User: The target is an EfeO-type cupredoxin-like domain-containing protein from a Gemmatimonadota bacterium.

Target sequence: MFVISGCGEGEAPASGGSETAPPATVQSALPEVEIDLDEFVVLMDARLPTGPVSLRLANRGFEEHNLAFFVLESDSIVWETDGRLNPGERRSVTLDLAAGEYRAVCNFSDHEDRGMIVEFRAQENTPSGDGADG

Starting binder: NNYYYILYYFEIFLPIYRRTRRILFALLDEAKRRGGKDSPEAKFVRRQIRALNAVNRAFVLALRQ

Predicted starting complex, target first:
């Protein structure tokens, strides 16, 4: 009555394979920037980080709204939404922002005249979108 | 900790902001009708609308803290 369960007990070799730590998959979550649109405001932070950002757009109003970014000094367009957001629509858009000063505008209908225009600055070392300490 | 700011914003500032904005919209429409969209009066009223919105934006952003 001999039990020759050779080795059922030792799982020694499980180690070896991942010798060097695999690169931790550092998910550098992009900074998120919330932008709310309604009649008739563009609500967003005045300071945004540079580099890739995730724009979280929400149309909280009852009319359609678009959004476009322009370089403040040159009035050159940087980016705009694909068409307009319907009432209640949300979108996430990744955009790579160079440092500088910008104007964000809804230019649908007369919405810019109604005040859907705001200046903002993209700058290095801006805290993420969850609110800075202080 | 923003309790007083929240009460002030919703009970005092927001009603005034909405009424003032409605008046400024009417003044803008009148200015555009009288002198065109780029008249000095229309430009002046647009500046007032933008200034008012900047104050509201500052309030709302502070409430998000």
């Amino acid at each position: 009555m001999f039990v020759i369960s050779g080795c059922g007990e030792g799982e020694a070799p499980a180690s070896g394979g991942s010798e060097t730590a695999p690169p931790a998959t550092v998910q550098s979550a992009l900074p998120e920037v919330e932008i709310d649109l309604d009649e008739f405001v563009v609500l967003m932070d005045a300071r945004l980080p540079t580099g890739p950002v995730s724009l979280r757009l929400a149309n909280r109003g009852f009319e359609e709204h678009n959004l476009a970014f322009f370089v403040l000094e040159s009035d050159s367009i940087v980016w705009e939404t694909d068409g307009r957001l319907n009432p209640g629509e949300r979108r996430s858009v990744t955009l790579d922002l160079a440092a500088g000063e910008y104007r964000a505008v809804c230019n649908f209908s007369d919405h810019e005249d109604r005040g859907m225009i705001v200046e903002f600055r993209a700058q290095e070392n801006t805290p993420s979108g969850d609110g800075a300490d202080g | 900790n923003n309790y007083y700011y929240i009460l002030y914003y919703f009970e005092i500032f927001l009603p005034i902001y909405r009424r003032t904005r409605r008046i400024l919209f009417a003044l803008l429409d009148e200015a555009k009708r009288r002198g065109g969209k780029d008249s000095p009066e229309a430009k002046f009223v647009r500046r007032q609308i933008r200034a008012l919105n900047a104050v509201n934006r500052a309030f709302v952003l502070a409430l998000r803290q």

Reply: All structures and effects here are a structural model's predictions, plausible but never measured.

User: Arg21, in the binder's first helix, hydrogen-bonds to the backbone of target Glu39. Can I order Arg21Tyr without worrying about losing binding?

Reply: No, predicted binding drops sharply. The model cannot place this variant reliably, perhaps because a rigid ring cannot reproduce arginine's long, flexible reach to that backbone.

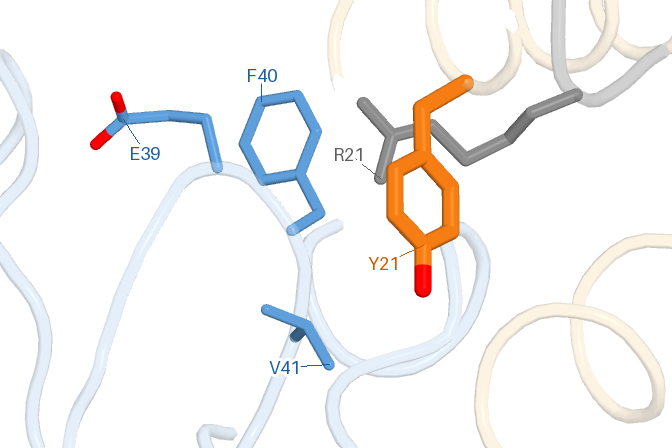
Arg21Tyr near target Glu39, Phe40 and Val41, with the old side chain gray, the new one orange and target residues blue. The close-ups each come from a single predicted structure, whose polar contacts are dashed; the discussion ignores those that don't recur across predictions.

User: Asn53, in the binder's second helix, hydrogen-bonds to the backbone of target Gly115. How does Asn53Thr affect the thermodynamic favourability of binding?

Reply: It is predicted to fall steeply, and no dependable pose emerges. Threonine is also polar, but probably too short to keep that bond.

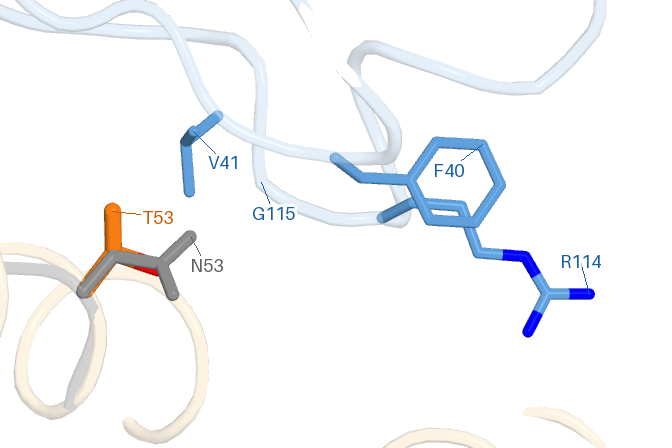
Asn53Thr, overlaid on the earlier pose, near target Phe40, Arg114 and Gly115.

User: Binder Arg50, on the second helix, rests against target Ile117. Up, down, or flat: binding after Arg50Phe?

Reply: Down, in the prediction, with the binder's placement uncertain. Phenylalanine might seem a natural partner for isoleucine, but arginine's flexible stem and charge may suit this acidic neighbourhood better.

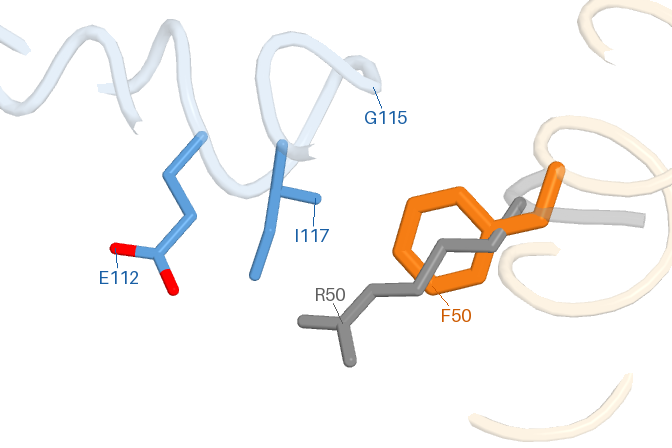
Arg50Phe near target Glu112, Gly115 and Ile117.

User: Gln65, the binder's last residue, only grazes target Ala132. Does Gln65Lys leave binding unchanged?

Reply: Yes, predicted binding is about the same. The lysine finds no lasting partner, so this tip probably contributes little. The starting design remains the incumbent, the best so far.

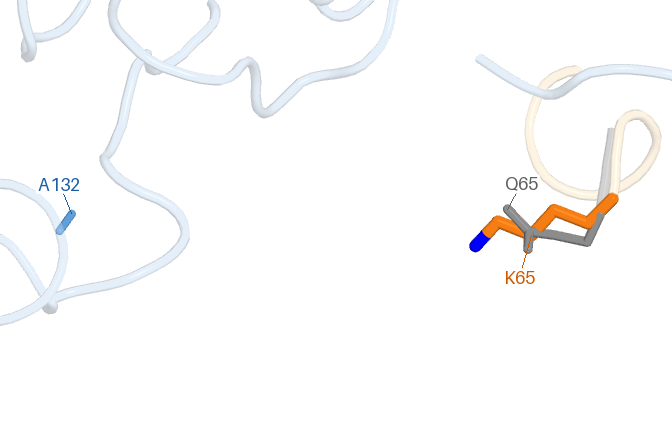
Gln65Lys near target Ala132.

User: Lys37, in the loop between the binder's helices, has no stable contact with the target. Lys37Arg: good idea or bad idea for binding?

Reply: Good idea, as predicted affinity rises. Arg37 lies against target Asp113 and forms a salt bridge with it. Both residues are positive, so the gain probably comes from arginine's longer reach and broad guanidinium group, which pairs well with a carboxylate. This variant becomes the incumbent.

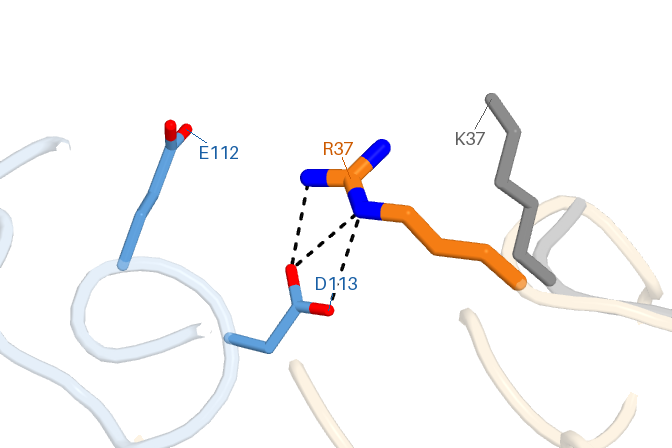
Lys37Arg near target Glu112 and Asp113.

User: In that incumbent's second helix, Arg57 sits against target Val118. Rate Arg57Trp as positive, negative, or null for affinity.

Reply: Strongly negative, most likely. The model finds no convincing bound arrangement, which suggests that the large, rigid indole is hard to fit against the target's strands.

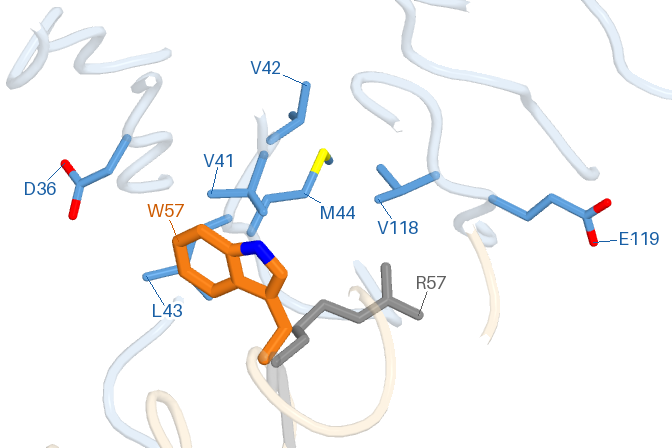
Arg57Trp, overlaid on the earlier pose, near target Val41, Leu43 and Val118.

User: Binder Arg46, in the second helix, presses on target Asp113 and salt-bridges to it. Can I order Arg46Trp without risking binding?

Reply: No, expect a large loss. The pose becomes unreliable. Tryptophan gives up the charge pairing and probably crowds the aspartate as well.

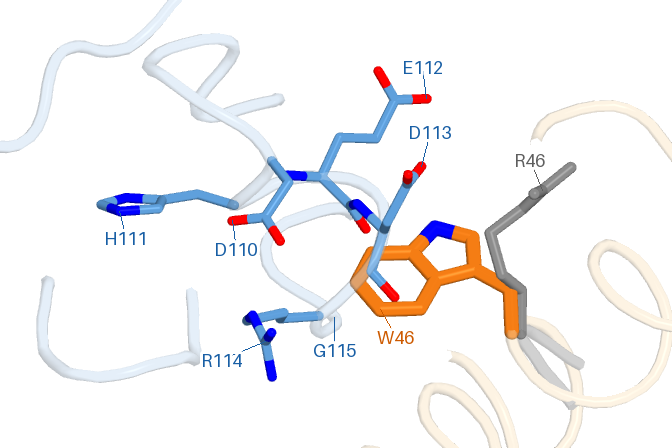
Arg46Trp, overlaid on the earlier pose, near target Glu112, Asp113 and Arg114.

User: Binder Asn56, also in the second helix, just brushes target Val41. What does Asn56Tyr do to the favourability of binding?

Reply: It goes up, according to the model. Tyr56 packs against Val41, and its ring plausibly covers hydrophobic surface that the small, polar asparagine leaves exposed. The new incumbent carries both Arg37 and Tyr56.

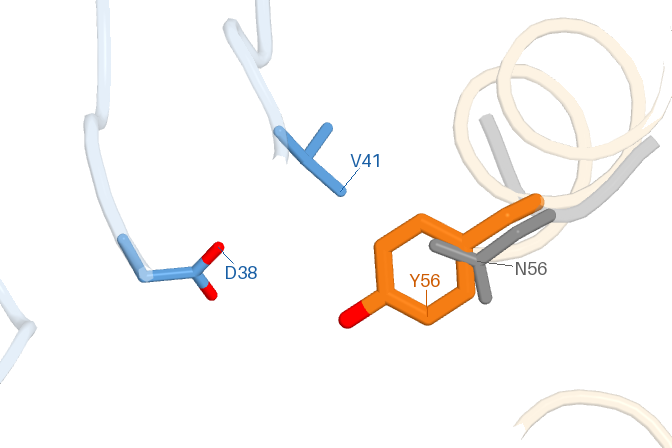
Asn56Tyr near target Asp38 and Val41.

User: Binder Arg57 now lies across target Leu43 and Val118. Up, down, or flat after Arg57Asn?

Reply: Roughly flat, by prediction. Asn57 keeps the Leu43 contact, loses Val118 and hydrogen-bonds to the backbone of target Val42. The new bond may offset the lost packing, so a charge seems dispensable here. The incumbent keeps Arg57.

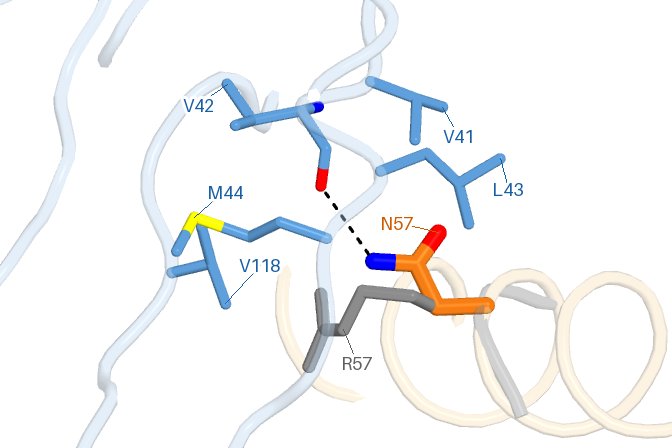
Arg57Asn near target Val42, Leu43 and Val118.

User: Binder Ile49, in the second helix, nestles against target Arg114. Does Ile49Phe leave binding unchanged?

Reply: No, modelled binding falls a long way, and the binder has no well-defined position. The site may be shaped for a compact side chain, with too little room for a ring.

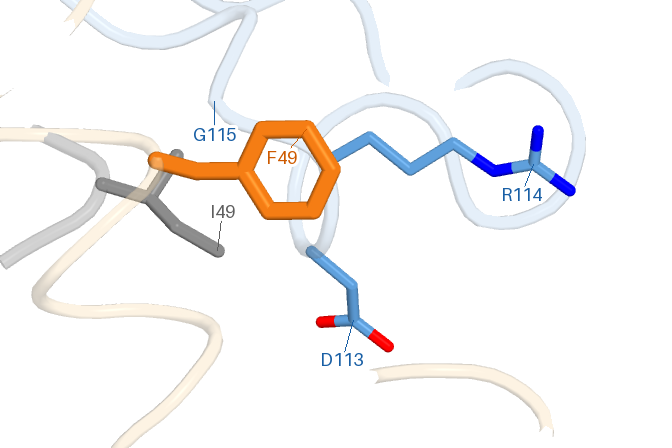
Ile49Phe near target Asp113, Arg114 and Gly115.

User: Binder Tyr56 covers target Val41. Is Tyr56Phe a good or bad idea for binding?

Reply: Neither, really, as predicted binding holds steady. Phe56 still meets Val41 and also touches target Phe2. The hydroxyl appears unnecessary, but the incumbent keeps its tyrosine.

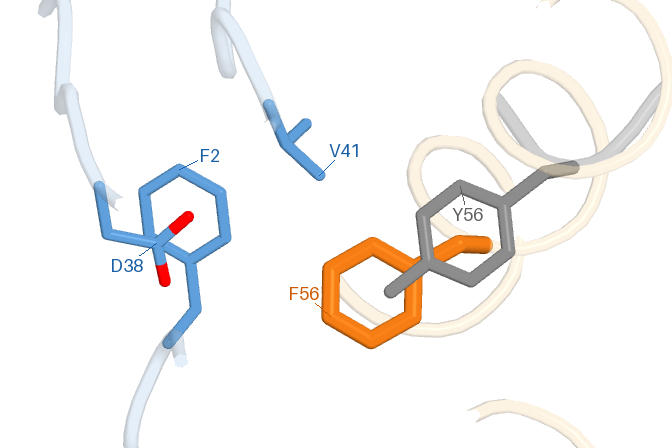
Tyr56Phe near target Phe2, Asp38 and Val41.

User: Take binder Arg57 again, against target Leu43 and Val118. Rate Arg57Lys as positive, negative, or null for affinity.

Reply: Very negative, in the model. Lys57 keeps Leu43 and hydrogen-bonds to the backbone of target Met44, but leaves Val118. Elsewhere, binder Leu61 comes off Leu43, while binder Asn53 gains contact with target Val41. Asparagine gives up Val118 without penalty, so the cause may be this wider shift along the helix. Preserving the charge is evidently not enough.

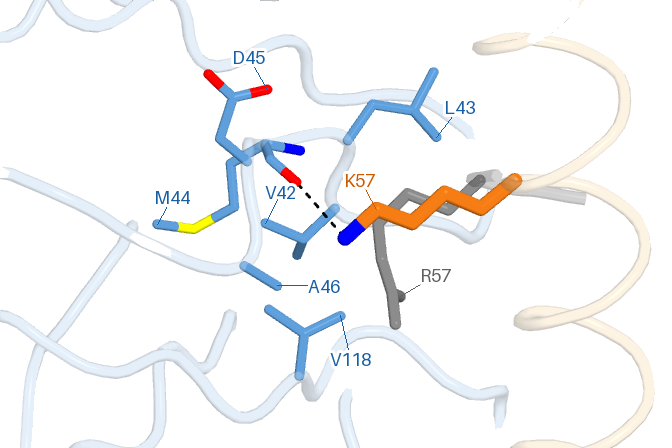
Arg57Lys near target Leu43, Met44 and Val118.

User: With binder Tyr56 resting on target Val41, can I order Tyr56Trp without worrying about binding?

Reply: Yes, binding should stay about level, although Trp56 hardly reaches Val41. The contacts don't explain that tolerance, and they suggest that Val41 packing is only part of what an aromatic offers here. Tyr56 stays.

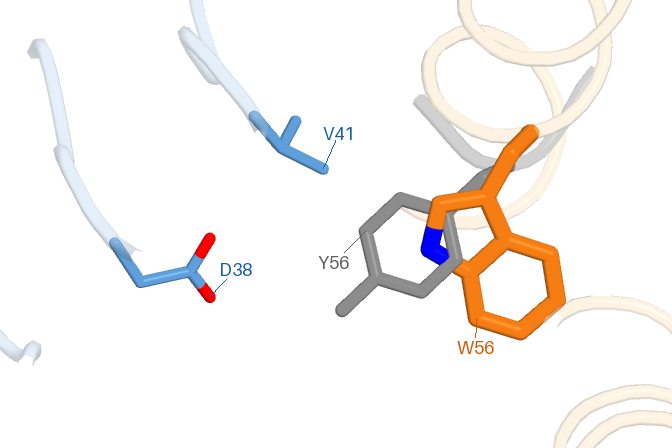
Tyr56Trp near target Asp38 and Val41.

User: Binder Ile49 leans on target Arg114. How does Ile49Asp affect the favourability of binding?

Reply: The prediction is a steep decline, with no trustworthy pose. Aspartate could in principle pair with the arginine, but it removes nonpolar packing and brings negative charge near target Asp113. Together with the phenylalanine result, this suggests the position needs both modest size and hydrophobicity.

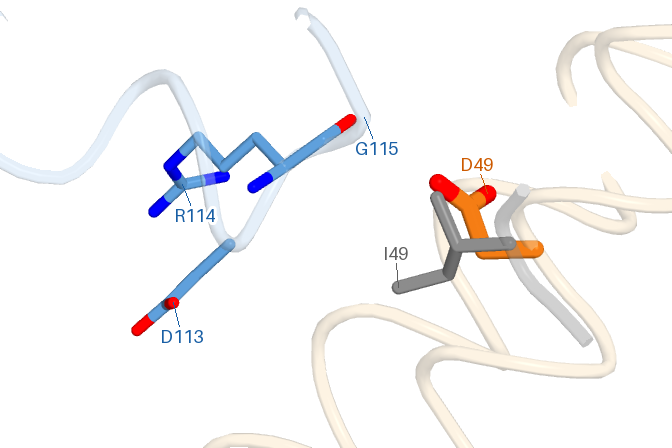
Ile49Asp, overlaid on the earlier pose, near target Asp113, Arg114 and Gly115.

User: Glu11, in the binder's first helix, makes no persistent contact with the target. Up, down, or flat after Glu11Tyr?

Reply: Essentially flat, the model says. Tyrosine doesn't engage the target either, so the position is probably too distant to matter. The mutation is not kept.

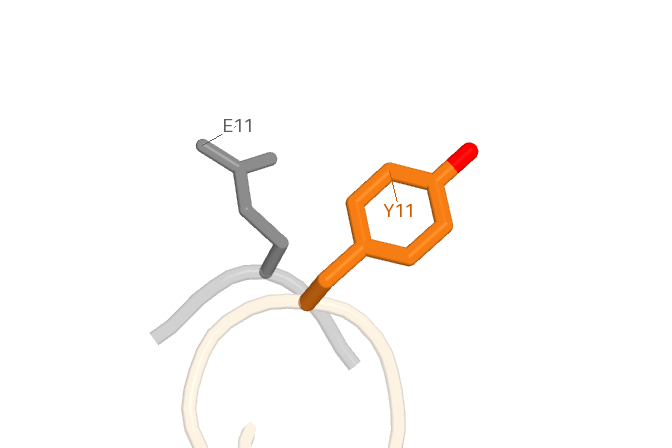
Glu11Tyr, with no target residue close enough to draw.

User: Does Arg57Tyr, replacing the binder arginine that contacts target Leu43 and Val118, leave binding unchanged?

Reply: No, predicted binding goes down. Tyr57 keeps both contacts, adds packing with target Val41 and Val42, and hydrogen-bonds to the Val42 backbone. Those contacts don't account for the decline. As with tryptophan, a rigid ring may sit awkwardly here, however much it touches.

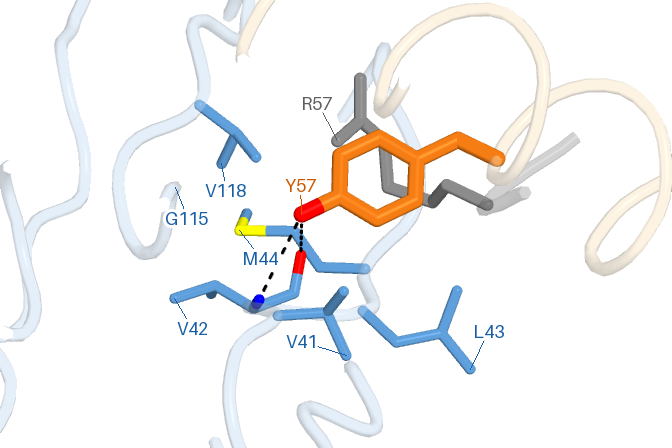
Arg57Tyr near target Val41, Val42, Leu43 and Val118.

User: Phe25, in the binder's first helix, packs against target Phe40 and Arg114. Phe25Tyr: good idea or bad?

Reply: Neither, since computed binding scarcely moves. Tyr25 preserves both contacts and adds a hydrogen bond to the Arg114 backbone. That bond may only repay the cost of taking the hydroxyl out of water. The incumbent keeps Phe25.

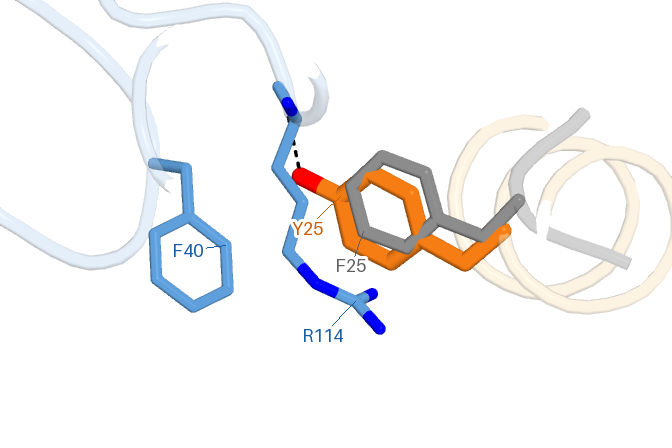
Phe25Tyr near target Phe40 and Arg114.

User: Binder Leu28, on the first helix, lies against target Asp113. Rate Leu28Glu as positive, negative, or null for affinity.

Reply: Heavily negative, most likely. Glu28 puts its carboxylate close to Asp113, and the repulsion probably disturbs a site that the binder's positive residues rely on. Binder Tyr56 gains a contact with target Leu43, but that does not compensate.

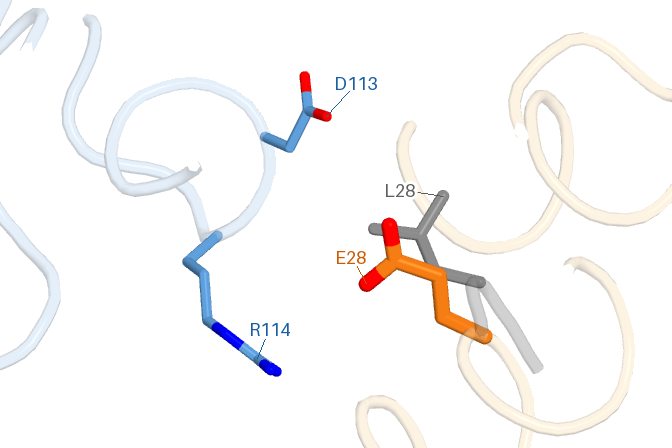
Leu28Glu near target Asp113 and Arg114.

User: Which design comes out best overall?

Reply: The incumbent with Lys37Arg and Asn56Tyr. It is predicted to bind far better than the starting design, and its interface is modelled with confidence.

Final binder: NNYYYILYYFEIFLPIYRRTRRILFALLDEAKRRGGRDSPEAKFVRRQIRALNAVYRAFVLALRQ

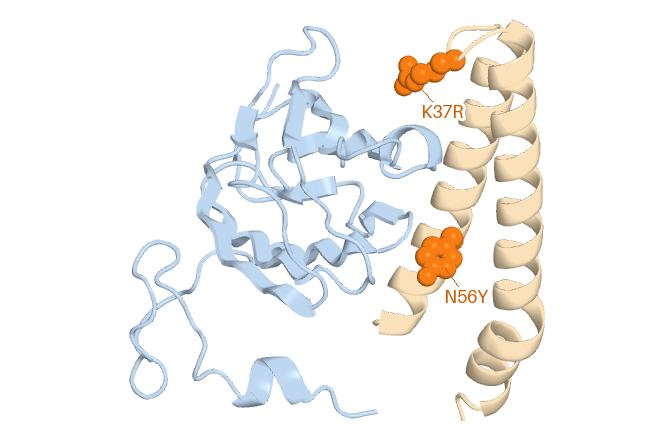
The final complex, with the target pale blue, the binder pale orange and the side chains that differ from the start as orange spheres.

User: What does this target want from a binder?

Reply: The predictions favor positive and nonpolar side chains around target Asp113. Binder Lys32 and Arg37 form salt bridges with it, while Leu28 and Arg46 pack against it. Beside that site, they favor a compact hydrophobic residue, Ile49, on target Arg114, and phenylalanine or tyrosine at binder position 25 over target Phe40 and Arg114.

They also favor keeping the binder's hydrogen bonds to the target backbone, from Arg21 to Glu39 and from Asn53 to Phe40 and Gly115, along with binder Arg50 against target Ile117.

Along the target's strands, the preference is for an aromatic at binder position 56, near Val41, and arginine or asparagine at 57, against Leu43. Binder Val60 and Leu61 also cover Leu43, and Arg64 salt-bridges to target Glu34 and Asp36, though no variant tests those positions.

The predictions disfavor acidic residues at binder positions 28 and 49, threonine at 53, lysine at 57, and the aromatic replacements tried at 21, 46, 49, 50 and 57. Extra contacts alone do not ensure better predicted binding.